# Editing a nanobody against a bacterial acylphosphatase

Target, the acylphosphatase: MAKTAFKGYLSGLVQGVGMRYSVSQVAKEIGVSGGYVRNLRDGRVEVYIEGDEERVEELKRILESNEVGTGQIEEVEGEWLEPQENLTEFEIRK

Starting binder, a nanobody (VHH): QVKLEESGGGLVQAGRSLRLSCAASEHLDSLYSMGWFRQAPGKERESVAVINLKRDTTSYADSVKGRFTISRDNAKKTLYLQMNSLKPEDTAVYYCAAVDDEYDDPDSWGQGTQVTVSS

A model of the two together, with the target as the first chain:
């Protein structure tokens, strides 16, 4: 049971559409160990996810298939990482 | 709570243009973000365009990029949606919304204005 992390950047119509809240709810339902979601000044949404590899992969897949809220995720760019923050909650950041 | 009123909808032929207006009860500088959303018959409401009023940055749905432009006039407390090269699939009720800073979610809505694009 390997822990992993994914840091992703969501492009599209992703700000002003409830994306941060929707992502946080899905993250809690899936049960990732922690992470955060925040709006970037360039119009993208940054998502960082830590947890069991299978659960992190599930959240990543949901983002990639645009199954989150009323926003329109057109692209998810990102990378797999070793867990870097050891977060115990999924946070909405400004 | 900001009050929003849309106008400018109507029936237009495909290929033509239309400009929607959204009058706000507050100065736009006091708001965080605003957007246009639409709902076609039998479909879920979808986001069309959003402007961050603090940074003056805009985002668009892929289906309208290059054709629609969101803009504002602070003096008139009005948000606009310029819709060029209209297509029948743009037919919908268009809603203006103000977006809450804390939740980044539309929380104040207008009553909507109908746009119908005929072929």
């Amino acid at each position: 049971m390997a822990k992993t992390a994914f840091k992703g950047y969501l492009s599209g119509l992703v700000q002003g559409v409830g994306m941060r809240y929707s992502v946080s709810q899905v993250a809690k339902e899936i049960g990732v160990s922690g992470g955060y979601v925040r709006n970037l000044r360039d119009g993208r949404v940054e998502v960082y996810i830590e947890g069991d590899e299978e659960r992190v992969e599930e959240l990543k897949r949901i983002l990639e298939s645009n199954e989150v809220g009323t926003g329109q995720i057109e692209e998810v760019e990102g990378e797999w990482l070793e867990p870097q923050e050891n977060l115990t909650e999924f946070e909405i950041r400004k | 709570q900001v009050k929003l009123e849309e106008s400018g909808g109507g029936l237009v032929q495909a290929g033509r243009s239309l400009r929607l207006s959204c009058a706000a009860s507050e100065h736009l500088d006091s708001l965080y973000s605003m957007g246009w959303f639409r709902q076609a018959p039998g479909k879920e409401r979808e986001s069309v365009a959003v402007i961050n009023l603090k940074r003056d940055t805009t985002s668009y749905a892929d289906s309208v990029k290059g054709r629609f432009t969101i803009s504002r006039d602070n003096a008139k407390k009005t948000l606009y949606l310029q819709m060029n090269s209209l297509k029948p699939e743009d037919t919908a009720v268009y809603y203006c919304a103000a977006v809450d800073d804390e939740y980044d979610d539309p929380d104040s809505w207008g009553q909507g204005t109908q746009v119908t694009v005929s072929s």

The site centred on the target's G12–G18 loop, with helix residues R20 and Y21, strand residues N39 and E74, and loop residues R41 and K94 around it. The binder's CDR3 lay against target G16–G18, while its CDR2 and framework met target L13, R41 and E74.

Nothing here was measured experimentally; all structures and binding effects are computational predictions. Each mutant was made from, and compared with, the best design so far, called the template. Edits always refer to the binder, and numbering runs sequentially along each chain rather than following an antibody scheme.

## D101→T

With D101→T adopted, the binder was predicted to hold the target more loosely. In CDR3, D101 had made a salt bridge with target K94 and a backbone hydrogen bond to target R20. The mutant could not be placed reliably. Threonine is uncharged, so losing the salt bridge may have contributed.

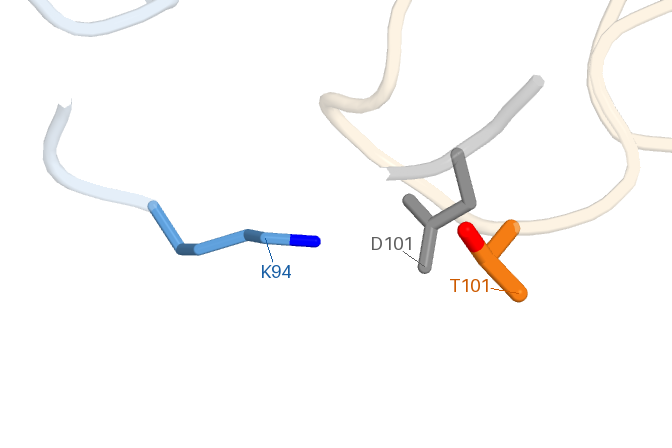
D101→T beside target K94, with the old side chain gray, the new one orange and target residues blue. Dashes in these pictures mark polar contacts in a single prediction; only those that persist from model to model count as bonds in the text.

## S59→Q/V99→I/D105→L

Carrying S59→Q/V99→I/D105→L, the binder was impaired in predicted binding. CDR2's S59 had grazed target G12 and L13, while CDR3's V99 and D105 had rested on target G16 and G18, respectively. All three side chains grew and no dependable complex emerged, but their effects could not be separated.

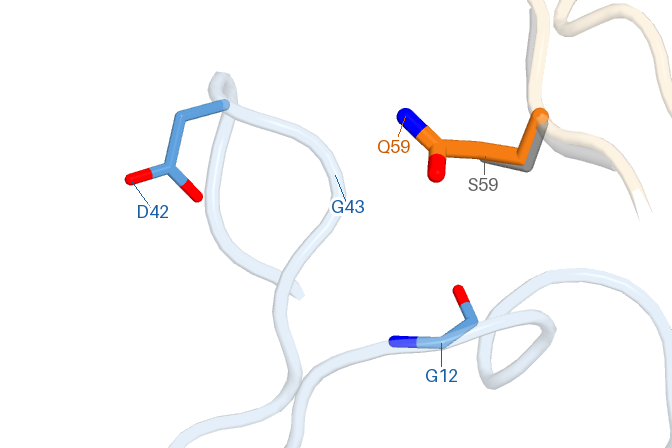
S59→Q, overlaid on the earlier pose, with target G12, D42 and G43.

## D104→Q

The computed affinity of D104→Q came out behind the template's. D104, in CDR3, had hydrogen-bonded to target N39 and the backbone of target G16, and its own backbone had bonded to that of target V17 and G18. The mutant's placement was uncertain. Glutamine is longer and neutral, and probably could not reproduce this network.

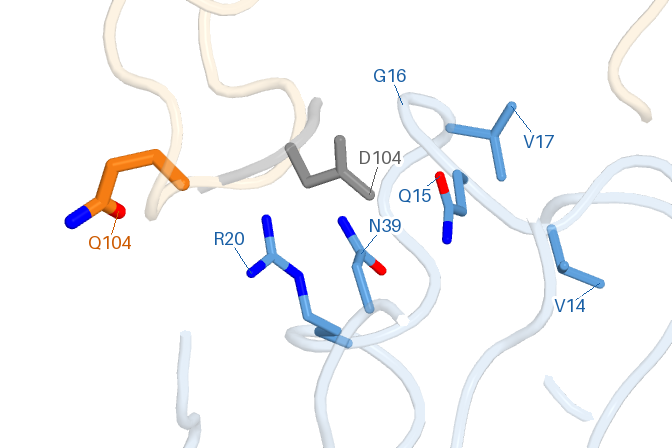
D104→Q with target V14–V17, R20 and N39.

## V99→I

V99→I was predicted to be detrimental. Valine had lain against target G16, and the isoleucine mutant had no convincing binding mode. One added carbon is a small change, and the contacts did not explain why this template tolerated it poorly.

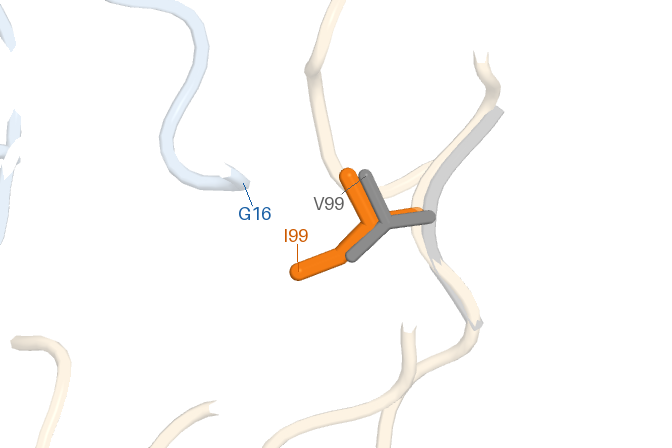
V99→I, overlaid on the earlier pose, with target G16.

## D104→T

Once D104→T was introduced, modelled binding weakened, and the complex was poorly defined. Threonine can form hydrogen bonds, but lacks aspartate's charge and paired oxygens. Together with the glutamine result, this suggested that polarity alone was not enough to engage target G16 and N39.

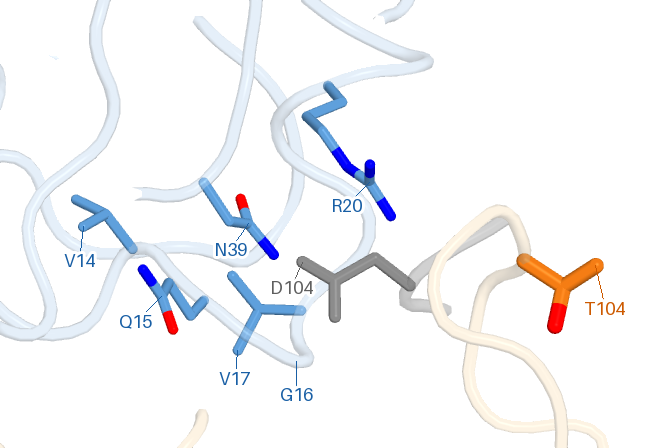
D104→T, overlaid on the earlier pose, with target V14–V17, R20 and N39.

## V50→Q/P106→F

Carrying V50→Q/P106→F, the binder fell below the template in predicted binding. CDR2's V50 had packed against target L13, and CDR3's P106 against target V17. No trustworthy pose resulted. Either a polar amide beside leucine or a bulky ring replacing the rigid proline could have been responsible.

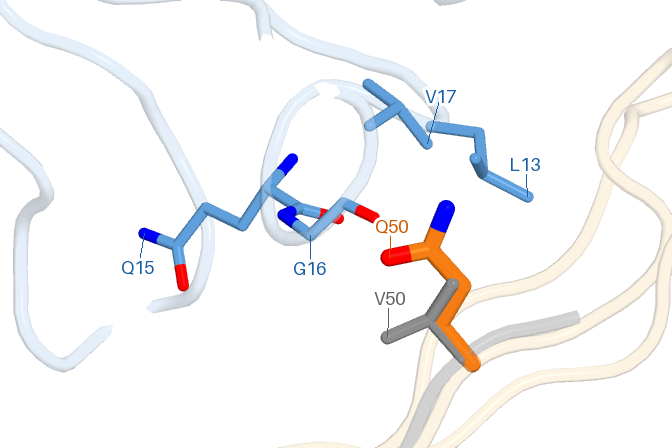
V50→Q, overlaid on the earlier pose, with target L13 and Q15–V17.

## D105→R

The predicted affinity of D105→R came out far ahead, and this mutant became the template. Aspartate had sat against target G18, whereas arginine reached target Y21 in the helix. Its long chain and flat, positive tip suit an aromatic neighbour, which may explain part of the gain.

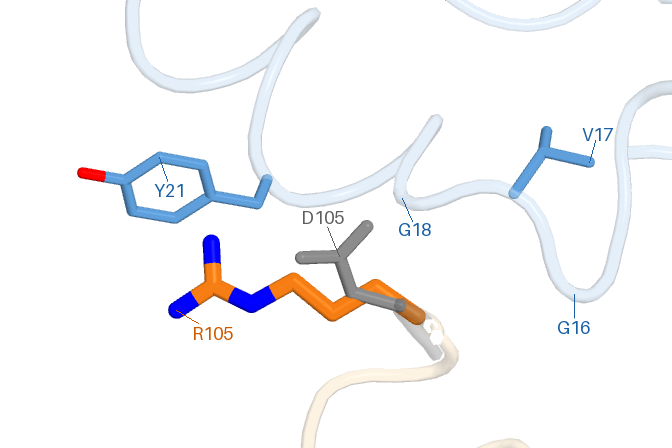
D105→R with target G16–G18 and Y21.

## V99→T/R105→D

V99→T/R105→D was computed to be harmful. T99 lost valine's steady contact with target G16, and D105 only brushed target G18 and Y21. Binder D104 also lost its hydrogen bond to target N39, suggesting that edits nearby could disturb it.

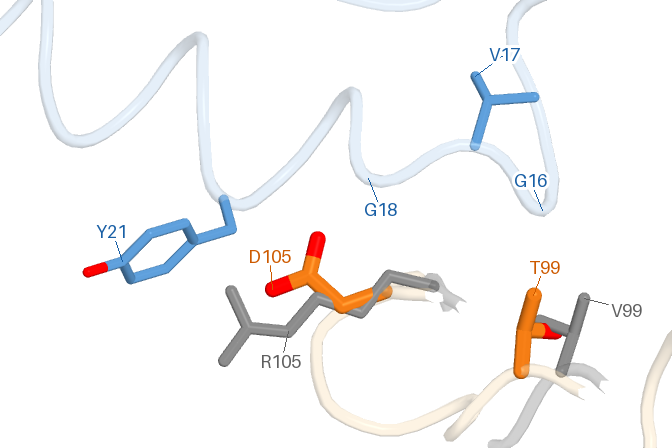
V99→T/R105→D with target G16–G18 and Y21.

## R55→E/V99→I

With R55→E/V99→I, the binder was expected to bind about as before, so the template stayed. In CDR2, R55 had packed against target R41, which E55 hardly reached despite its complementary charge. I99 kept the contact with target G16, while binder R105 and P106 lost their packing on target Y21 and V17. Gains and losses may have cancelled.

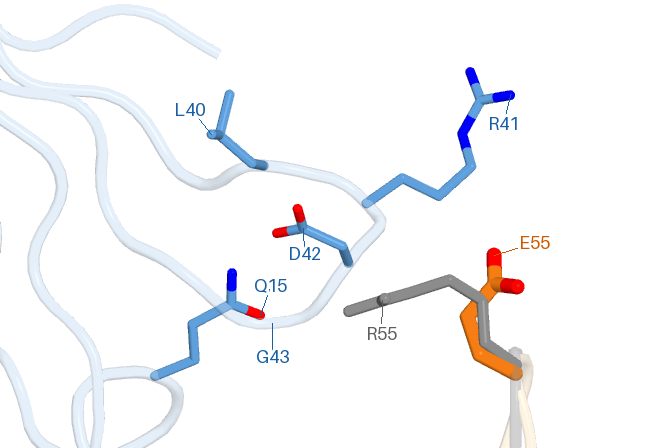
R55→E with target Q15 and L40–G43.

## D104→Y/R105→H

Carrying D104→Y/R105→H, the binder was severely impaired in predicted binding and could not be positioned with confidence. The edits removed both the aspartate bonded to the target loop and the arginine lying on target Y21. Tyrosine probably fitted the aspartate's place badly, although histidine's share was unknown.

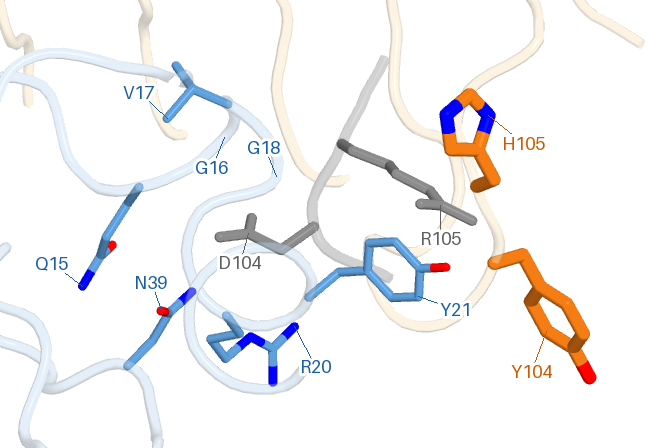
D104→Y/R105→H, overlaid on the earlier pose, with target Q15–G18, R20, Y21 and N39.

## L28→I/R55→G

The modelled affinity of L28→I/R55→G came out far behind. Position 28, in CDR1, had no lasting target contact in either form, and G55 gave up the packing against target R41. Binder E102 gained a salt bridge with target K94, but binder R105 and P106 lost their packing. Those two losses had also accompanied the neutral R55→E/V99→I, so the contacts did not fully explain the drop.

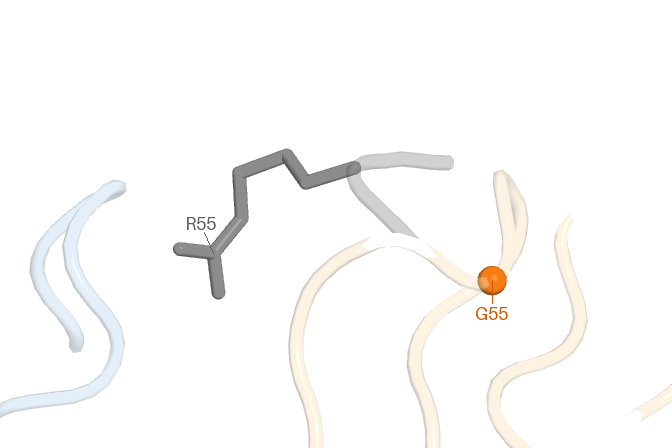
R55→G, with the old binder overlaid on the new pose and no target residue near enough to draw.

## V99→T/D104→G

The predicted verdict on V99→T/D104→G was strongly detrimental, with no reliable complex. Threonine put a hydroxyl where valine had met target G16. Glycine kept a backbone at position 104 but offered no side chain for hydrogen bonding, and may have loosened CDR3.

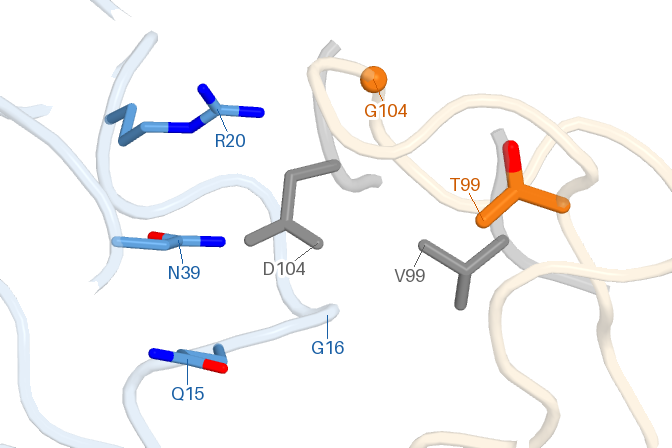
V99→T/D104→G, overlaid on the earlier pose, with target Q15, G16, R20 and N39.

## S33→A

Once S33→A was adopted, the binder was predicted to bind more tightly, and the edit was carried forward. Neither serine nor alanine at this CDR1 position touched the target consistently. The contacts offered no explanation, though an effect on the binder's own packing was possible.

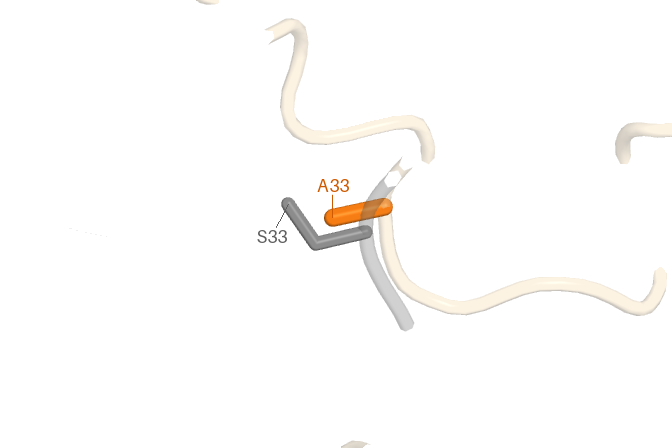
S33→A, with no target residue near enough to draw.

## V50→T/D104→A/R105→Y

Carrying V50→T/D104→A/R105→Y, the binder was much poorer in computed binding, and its pose was unresolved. Threonine brought polarity to target L13, and alanine removed the carboxylate facing the target loop. Tyrosine replaced an arginine that in this template only skimmed target G16–G18 and Y21. No one edit could be blamed.

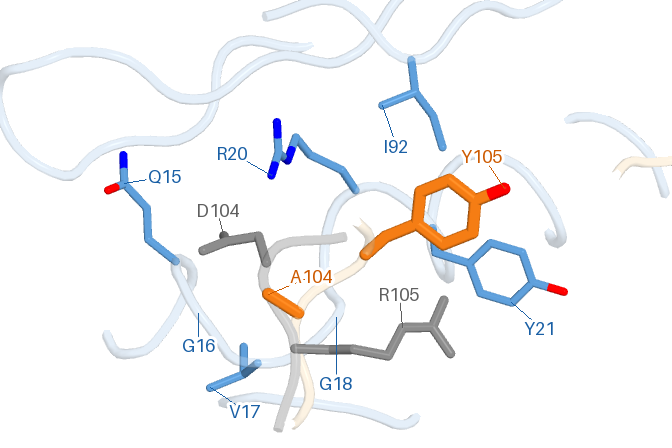
D104→A/R105→Y with target Q15–G18, R20, Y21 and I92.

## V50→F/D101→E

The expected affinity of V50→F/D101→E fell far short of the template's, without a credible pose. V50 had packed against target L13, whereas D101 now made only marginal contact with target R20 and K94. Phenylalanine may have crowded the leucine, but it was not tested alone.

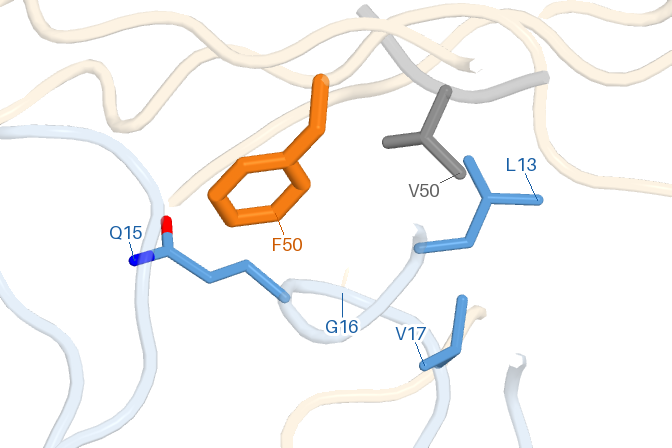
V50→F with target L13 and Q15–V17.

## T57→I/S59→L

T57→I/S59→L was predicted to be beneficial and became the template. In CDR2, T57 had made no steady contact, while I57 lightly touched target R41 and G43. L59 kept serine's packing on target L13 and added target Q15. The larger nonpolar pair probably covered this surface better.

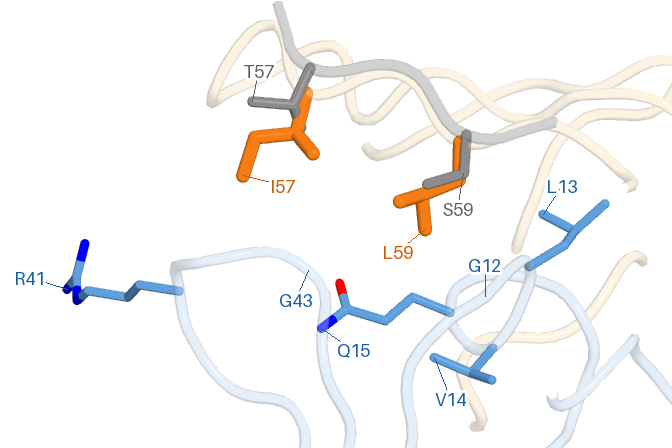
T57→I/S59→L with target G12–Q15, R41 and G43.

## D104→I/P106→G

With D104→I/P106→G, modelled binding became much looser and the binder's position uncertain. Isoleucine's side chain cannot hydrogen-bond to target G16 or N39. P106 had only grazed target G16 and V17, but replacing it with glycine may have made CDR3 too flexible.

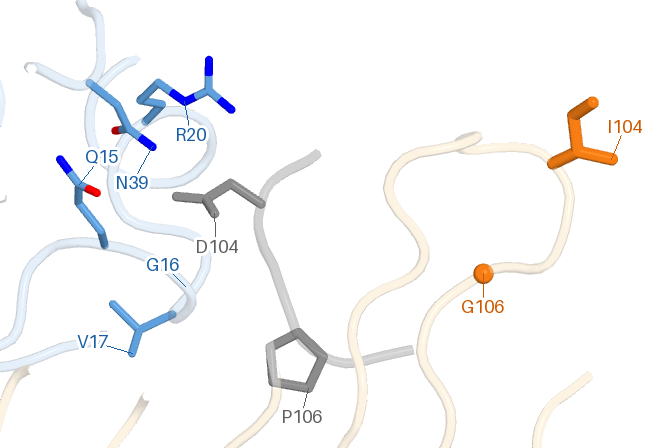
D104→I/P106→G, overlaid on the earlier pose, with target Q15–V17, R20 and N39.

## R55→E/V99→I/D101→E

Carrying R55→E/V99→I/D101→E, the binder improved in predicted binding, and all three edits were kept. E55 removed a close pairing of positive charges with target R41, though it scarcely touched that residue. I99 still packed against target G16, and E101 just brushed target R20. Elsewhere, binder S47 gained hydrogen bonding to target Q72, and binder I57 settled against target R41.

R55→E/V99→I had been neutral earlier, but the template had since changed, so E101 could not be given the credit.

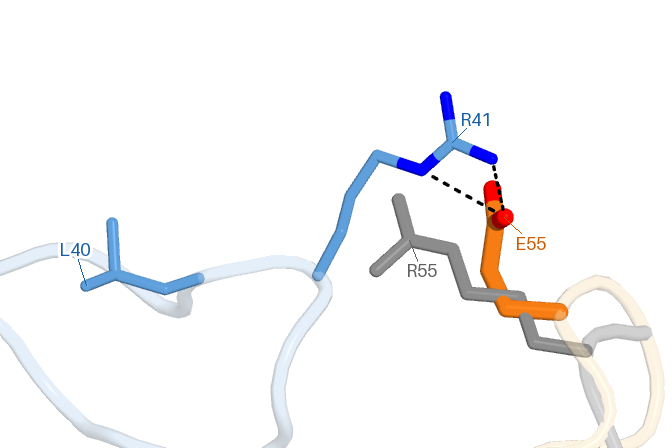
R55→E with target L40 and R41.

## R105→D

The computed affinity of R105→D came out far behind. Arginine had only lightly touched target G16–G18 and Y21, yet with aspartate the binder took a different pose, placing D105 against target I92. This suggested that the charge or length at position 105 helped set the binder's orientation.

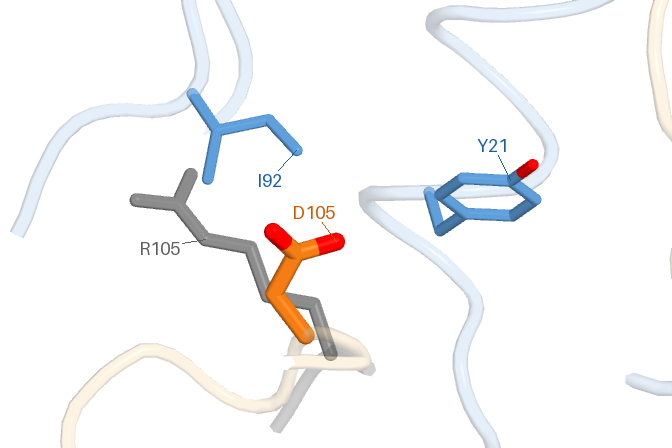
R105→D, with the old binder overlaid on the new pose, beside target Y21 and I92.

## The best design

The best design carried S33→A/R55→E/T57→I/S59→L/V99→I/D101→E/D105→R. It was predicted to bind far better than the starting nanobody, with a confidently modelled interface.

Its sequence: QVKLEESGGGLVQAGRSLRLSCAASEHLDSLYAMGWFRQAPGKERESVAVINLKEDITLYADSVKGRFTISRDNAKKTLYLQMNSLKPEDTAVYYCAAIDEEYDRPDSWGQGTQVTVSS

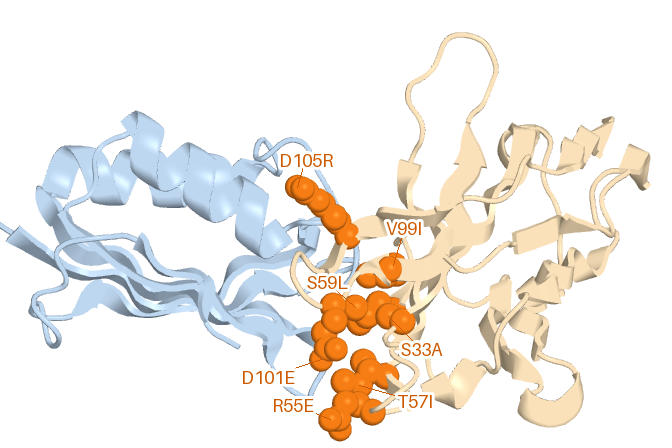
The final complex, with the target pale blue, the binder pale orange and side chains that differ from the start as orange spheres.

## What this target wants from a binder

The predictions favored aspartate at binder position 104, hydrogen-bonded to target G16–G18 and N39. Every mutant that replaced it fared worse, including both single edits. Next to it, they favored arginine over aspartate at 105, even where its direct contacts were light.

They also favored moderately sized nonpolar side chains around the target loop: binder V50 and L59 on target L13, I57 on target R41, and valine or isoleucine at 99 on target G16, depending on the template. In the binder's framework, F37 packed against target V17, S47 hydrogen-bonded to target Q72, and K65 formed a salt bridge with target E74, though none was varied. Away from the contacts, alanine was preferred to serine at binder position 33.

The predictions argued against threonine at binder position 101, while an acidic residue there and glutamate at 55 belonged to the best combination. Polar or aromatic residues at 50, threonine at 99, glycine at 55 and replacements of P106 appeared only in poorer mutants. Each came with other edits, so the case for avoiding them was less certain.